Target, the molybdopterin synthase sulfur carrier subunit from Sphingomonadales: MQIIYFASVRETVGRDGDEYDLPDGIQSIDDCLTWLSAQSSAHAAAFANPEKLRFALDQQMAKSNASLKDARELAIFPPVTGG

Starting minibinder, 94 residues: SKELIKEAAEYYKKRIKEIDPYSSENIPYINKLGVAAIQSGDEKILNEALDLYKKRFKIANEKEKRRMRLQVLFLGSQPGPFGERFFELFEELQ

Structure prediction before any mutation:
């Protein structure tokens, strides 16, 4: 699974992406965020407010409860609102 | 404020001009300019961002193209007519 970070998410994580073999039992985007948050303090900081994040799976916008089954790429964006 | 967003947009455009056209380092500034277009509702900023995405995409390598399409998709998911303009661009970027 390729993970791609954008904008302030990228800045907080400290790199533009990661490639992982996700553990069995990681089924949704929410599960993936929880697992990534355990990988480092930088990931935990980037995902502290997961409800504000936006996602794309395989070049399609997706909600956090979307299944990762057969997905190859997850992109993670912060909100657009500048304020 | 929209005035601060417009000032930031001028800075992003300046950075894009200063950076090597082939360097991936200019892409984050194009992305920031796209966000500024959405936040400001300024048609001039929108047209500049759309143009810069199109031009930069033509010379992008495959990794850069994939990431640029993702950002344009995200901007295209924003509500309103500017989001619609970015979504049209997303469909053009193949």
């Amino acid at each position: 699974m390729q993970i791609i970070y954008f904008a302030s998410v990228r800045e907080t994580v400290g790199r533009d992406g990661d490639e992982y073999d996700l553990p069995d039992g990681i089924q949704s985007i929410d599960d993936c965020l929880t697992w990534l948050s355990a990988q480092s303090s930088a990931h935990a900081a980037a995902f502290a407010n997961p409800e504000k994040l936006r996602f794309a799976l395989d070049q399609q916008m997706a909600k956090s409860n979307a299944s990762l089954k057969d997905a190859r790429e997850l992109a993670i964006f912060p909100p657009v609102t500048g304020g | 404020s929209k005035e601060l967003i417009k000032e930031a947009a001028e800075y992003y455009k300046k950075r894009i001009k200063e950076i090597d056209p082939y360097s991936s380092e200019n892409i984050p500034y194009i992305n920031k300019l796209g966000v500024a277009a959405i936040q400001s509702g300024d048609e001039k900023i929108l047209n500049e961002a759309l143009d810069l995405y199109k031009k930069r995409f033509k010379i992008a390598n495959e990794k850069e193209k994939r990431r640029m399409r993702l950002q344009v998709l995200f901007l295209g998911s924003q509500p309103g007519p500017f989001g619609e303009r970015f979504f049209e661009l997303f469909e053009e970027l193949q």

The target site spans strands bearing Phe6, Ala75 and Phe77, a loop from Gln59 to Met61, and the tail around Val80, with acidic Asp16 and Glu73 alongside. All structures and binding outcomes here are computed predictions, not measurements. Each variant makes substitutions in the parent sequence, the best binder so far.

## Variant 1

Q: Does Phe74Gly make this a better binder?

A: No, a far worse one is predicted. In binder helix 4, Phe74 rests against target Arg54, Phe77 and Val80. Glycine only grazes Phe77, probably leaving hydrophobic surface uncovered.

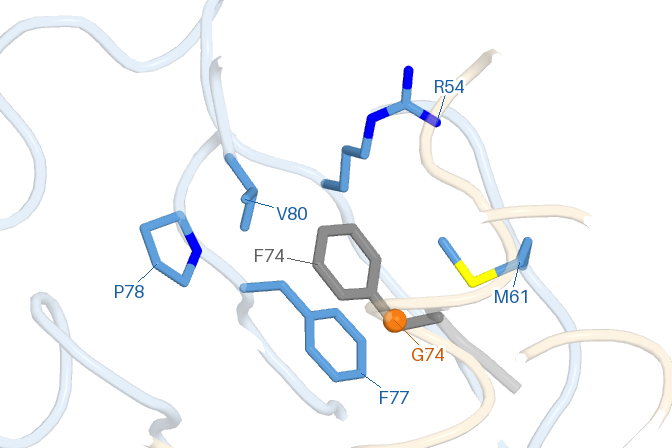
Phe74Gly, with the old side chain gray, the new orange, and target Arg54, Phe77, Val80 and neighbours blue. These views use one predicted model apiece and draw its polar contacts as dashes; the text counts only contacts that most of the models share.

## Variant 2

Q: Does Phe74Ser leave binding better or worse than in the parent sequence?

A: Worse, by prediction. Of the ring's partners, serine keeps only target Phe77. New contacts, including a salt bridge from binder Lys32 to target Glu11, apparently cannot compensate.

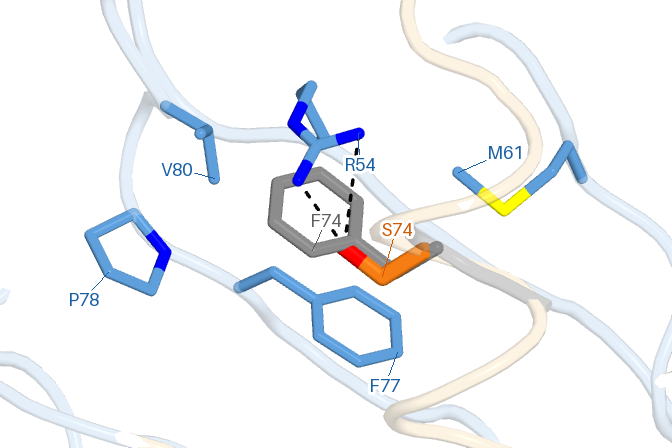
Phe74Ser beside target Arg54, Phe77 and Val80.

## Variant 3

Q: Does Lys32Glu weaken binding?

A: No, predicted binding strengthens, and the substitution is kept. Neither residue at this helix 2 position steadily touches the target, and binder Arg67 loses its contacts with target Asp16. The contacts do not explain the gain.

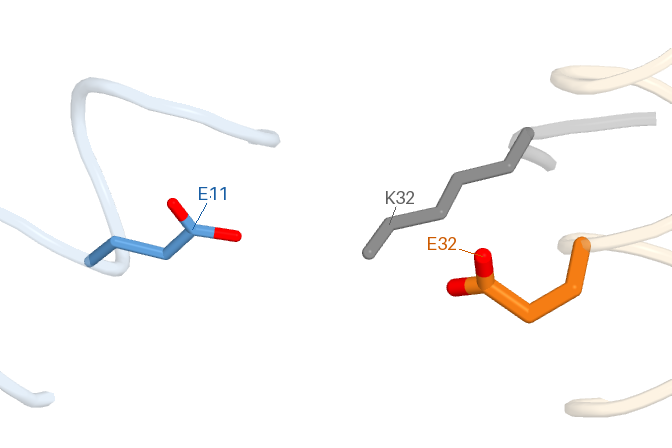
Lys32Glu with target Glu11.

## Variant 4

Q: What is the effect of Phe90Trp?

A: Neutral: modelled binding is about equal, so the parent sequence stays. In helix 5, phenylalanine skims target Gln59, and the larger tryptophan merely brushes Gln59 and Gln60.

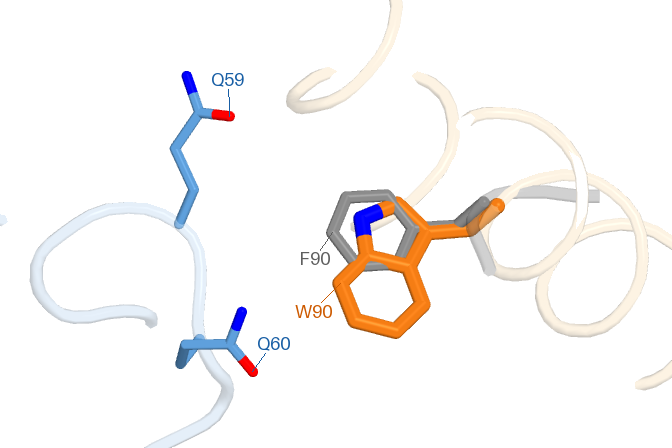
Phe90Trp with target Gln59 and Gln60.

## Variant 5

Q: Does Phe74Met improve the binder?

A: No, it is predicted to bind worse. In this parent sequence, Phe74 meets target Phe6, Ala7, Phe77, Pro78 and Val80. Methionine retains only Phe77 and Val80, suggesting that a flexible hydrophobic chain cannot replace the broad ring.

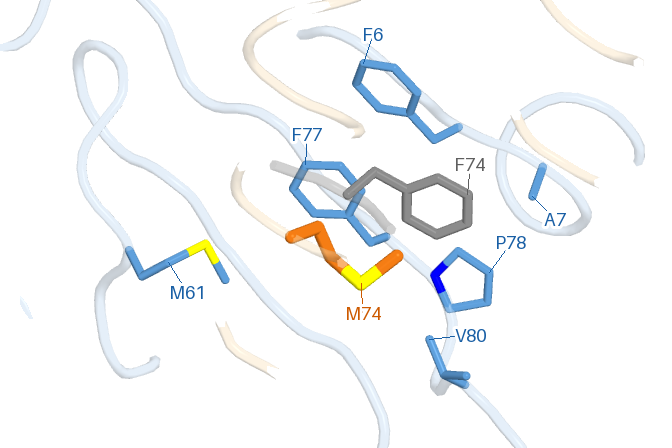
Phe74Met among target Phe6, Phe77, Pro78 and Val80.

## Variant 6

Q: Is binding better or worse with Ser23Asp?

A: Far worse in the prediction. Neither residue in this binder loop has a steady target partner, so the contacts offer no explanation.

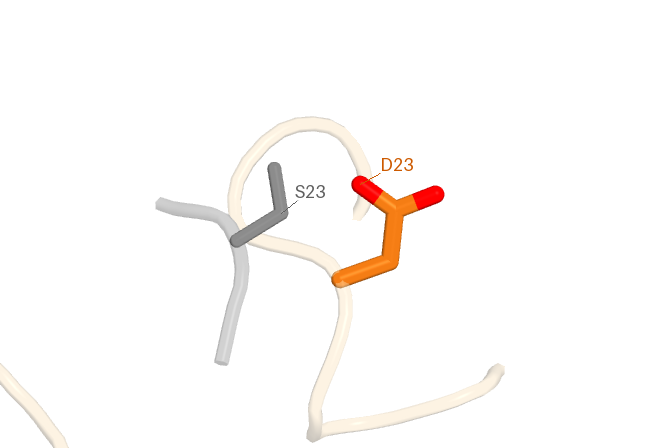
Ser23Asp, with no target residue near enough to draw.

## Variant 7

Q: Does Phe87Gly make a weaker binder?

A: No, a stronger one is predicted, and it becomes the parent sequence. This helix 5 position has no lasting target contact before or after, but binder Arg67 gains a salt bridge to target Asp16, so the benefit may be indirect.

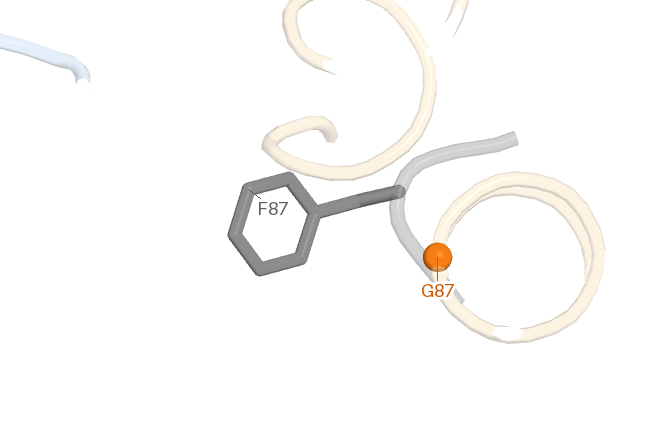
Phe87Gly, with no target residue within drawing range.

## Variant 8

Q: How do Gln71Phe and Leu73Thr together affect binding?

A: Unfavourably: predicted binding suffers. Binder position 71 extends its reach from target Phe6 to Ala7 and Phe77 as well, while position 73 loses target Gln59 and Gln60, keeping Met61. Binder Ser77 also leaves that methionine. The losses may outweigh the gains, but neither substitution is tested alone.

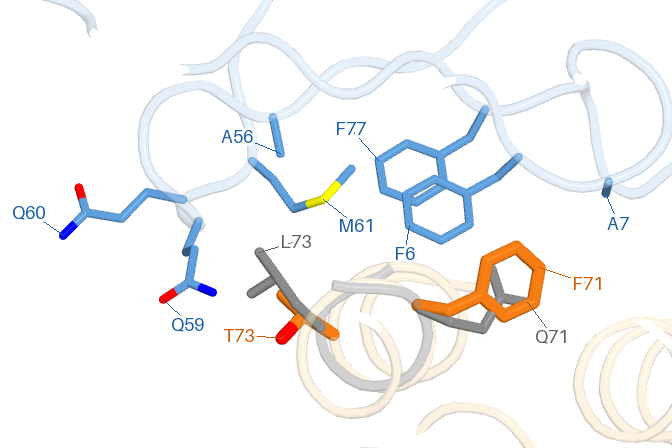
Gln71Phe and Leu73Thr with target Phe6, Gln59, Met61 and Phe77.

## Variant 9

Q: Does Val35Trp make a better binder?

A: No, computed binding is far worse. Tryptophan in helix 2 presses on target Val80, which valine only grazes, but binder Ile38 and Gln78 lose their hold on it. The bulky ring seems to displace them.

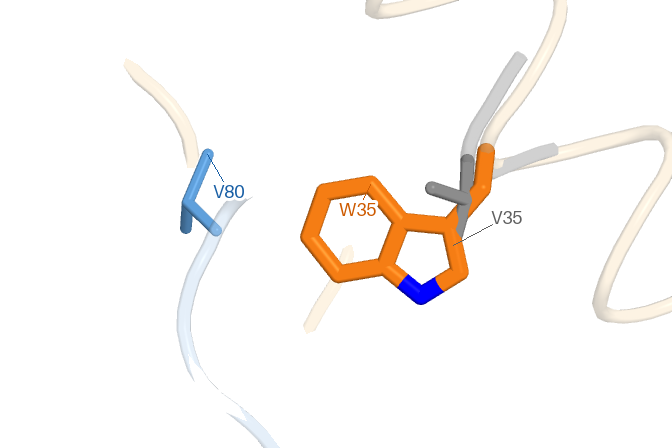
Val35Trp beside target Val80.

## Variant 10

Q: Does Ser1Leu leave binding better or worse?

A: Worse, as modelled. The binder's first residue makes no consistent target contact in either form, leaving the cause unclear.

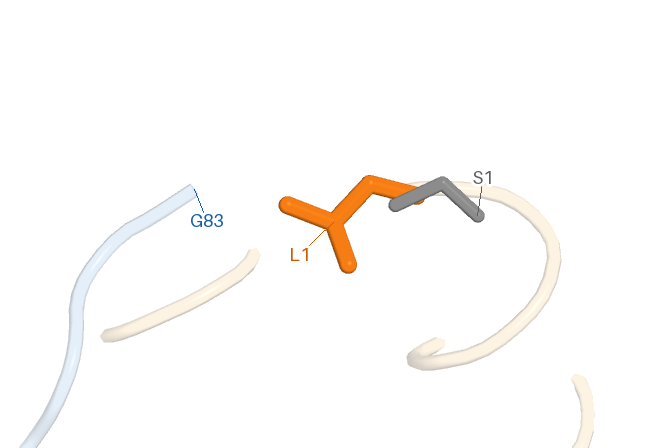
Ser1Leu with target Gly83.

## Variant 11

Q: Does Leu73Ala weaken the binder?

A: Yes, predicted binding is far weaker. Binder Leu73 lies against target Gln59, Gln60 and Met61, whereas the alanine variant cannot be placed reliably. A methyl group is probably too short to cover this loop.

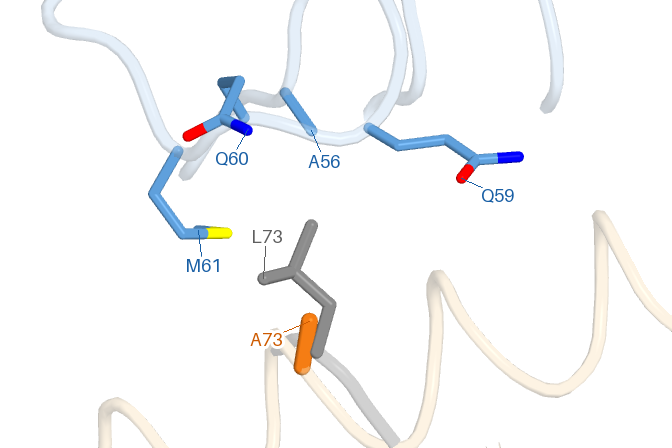
Leu73Ala with target Ala56, Gln59, Gln60 and Met61.

## Variant 12

Q: What effect does Phe90Leu have?

A: Neutral: predicted binding hardly moves, and the parent sequence stays. Leucine gives up a faint touch on target Gln59 that apparently contributes little.

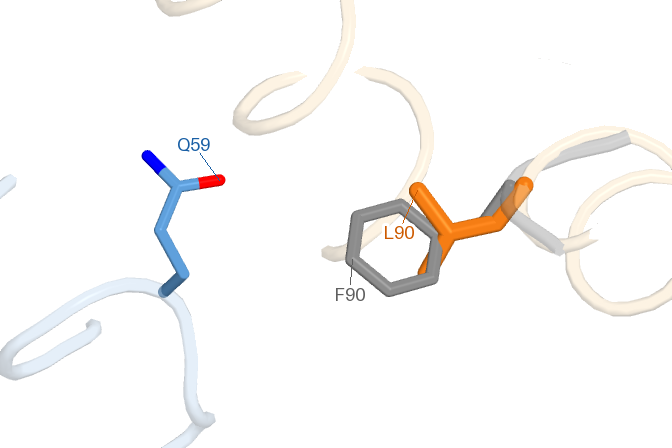
Phe90Leu with target Gln59.

## Variant 13

Q: Do Arg66Glu and Arg67Glu together improve binding?

A: No, it is predicted to be far worse. Binder Arg66 and Arg67 form salt bridges with target Glu73 and Asp16, respectively. Both vanish, and binder Glu66 sits near the like-charged Glu73. The glutamates find other partners, including target Gln59 and Arg10, but charge mismatch plausibly dominates. Their separate effects are unknown.

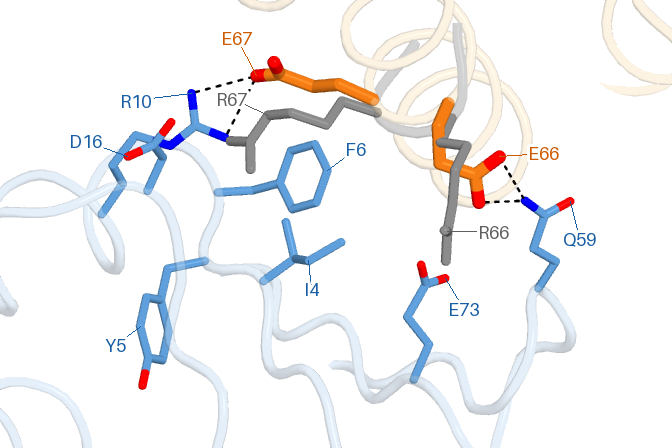
Arg66Glu and Arg67Glu with target Arg10, Asp16, Gln59 and Glu73.

## Variant 14

Q: Is binding better or worse with Arg69Lys?

A: Neither; predicted binding looks about equal, and arginine stays. Both positive side chains only skim target Gln59 from helix 4.

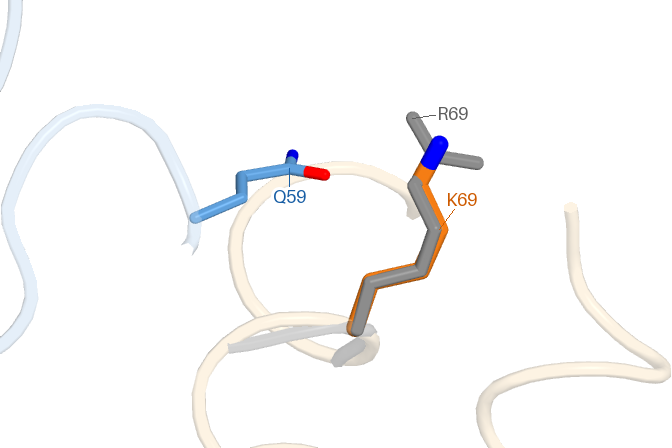
Arg69Lys beside target Gln59.

## Variant 15

Q: Does Arg69Gly weaken binding?

A: No, modelled binding is essentially unchanged, and the parent sequence stands. Glycine loses the glancing contact with target Gln59, suggesting this side chain is dispensable.

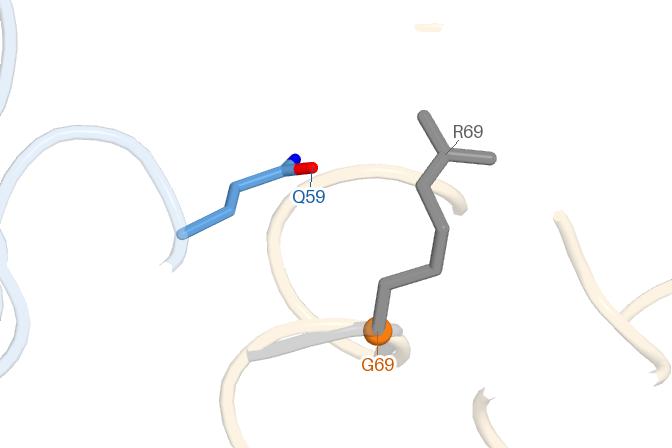
Arg69Gly beside target Gln59.

## Variant 16

Q: What is the combined effect of Gln71Tyr and Phe90Trp?

A: Favourable: predicted binding improves, and both are kept. Binder Tyr71 contacts target Phe6 and Phe77, where glutamine reaches only Phe6, and binder Arg67 also settles against Phe6. Binder position 90 still just brushes target Gln59. Since Phe90Trp alone is neutral in an earlier parent sequence, tyrosine's aromatic packing is the likelier cause, though it is not tested separately.

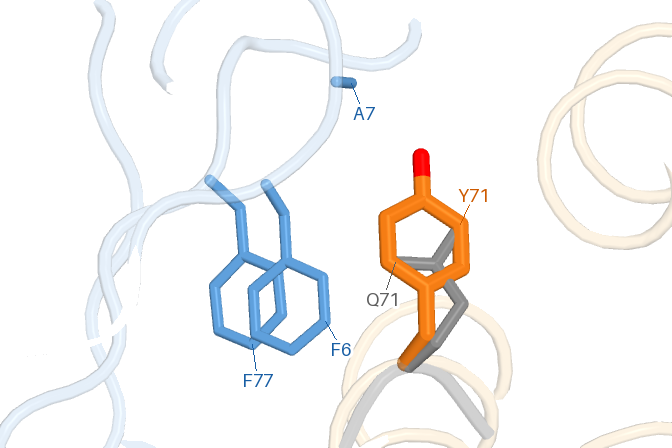
Gln71Tyr with target Phe6, Ala7 and Phe77.

## Variant 17

Q: Does Leu70Lys make a better binder?

A: No, a far worse one is expected. From helix 4, Leu70 nestles against target Phe6, Gln59 and Ala75. With lysine, no dependable binding arrangement emerges, perhaps because burying a charge on this largely nonpolar patch is costly.

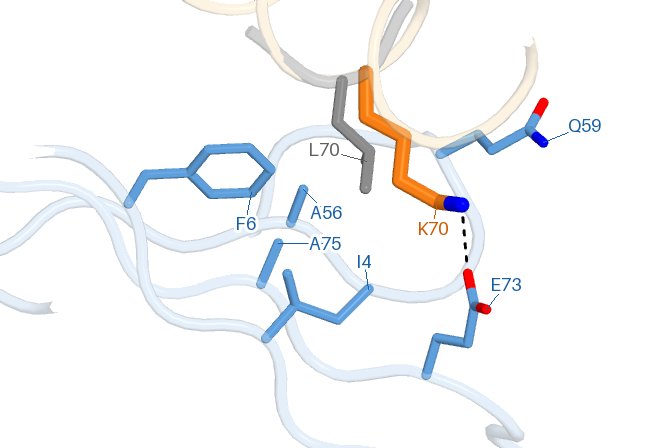
Leu70Lys among target Phe6, Gln59, Glu73 and Ala75.

## Variant 18

Q: Does Leu70Pro leave binding better or worse?

A: Far worse, by prediction. Proline keeps target Phe6 but loses Gln59 and Ala75, while binder Arg67 slips off target Ile4 and Phe6 and nears positively charged Arg10. Lacking a backbone amide hydrogen, proline may also distort helix 4.

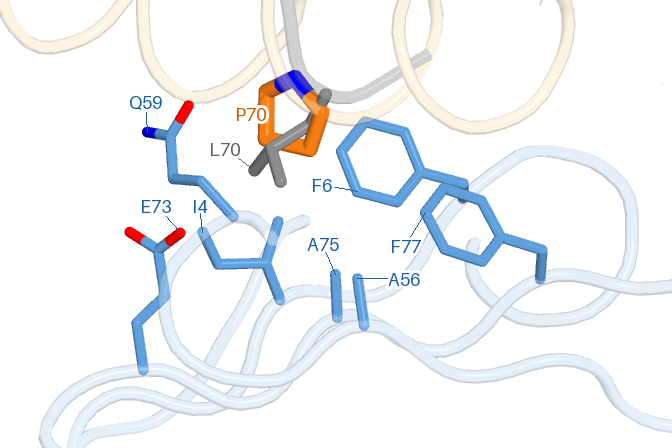
Leu70Pro among target Ile4, Phe6, Gln59 and Ala75.

## What the predictions favor

The best design overall is variant 16: SKELIKEAAEYYKKRIKEIDPYSSENIPYINELGVAAIQSGDEKILNEALDLYKKRFKIANEKEKRRMRLYVLFLGSQPGPFGERFGELWEELQ

It carries Lys32Glu, Gln71Tyr, Phe87Gly and Phe90Trp. It is predicted to bind far better than the starting design, with a confidently modelled interface.

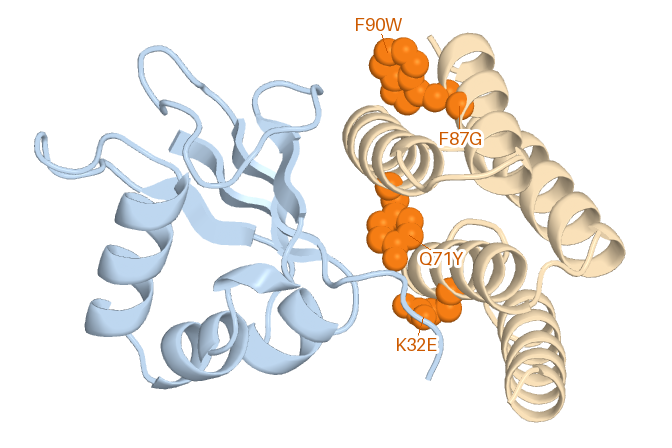
The final complex, with the target pale blue, the binder pale orange and side chains that differ from the start as orange spheres.

The predictions favor a binder whose helix 4 presents a hydrophobic face: Leu70 against target Phe6 and Ala75, Leu73 along the target's Gln59 to Met61 loop, and Phe74 over target Arg54, Phe77 and Val80. Binder Tyr71 probably adds useful aromatic packing, while positive side chains at 66 and 67 complement target Glu73 and Asp16. From helix 2, Val35 and Ile38 hold target Val80, and binder Gln39 hydrogen-bonds to the backbone of target Thr81.

Binder positions 69 and 90 tolerate the substitutions tried. The predictions also favor Glu32, Gly87 and the serines at 1 and 23, although none steadily contacts the target. They argue against shortening Leu73, removing the ring at 74, placing lysine or proline at 70, crowding position 35 with tryptophan, and making 66 and 67 both acidic.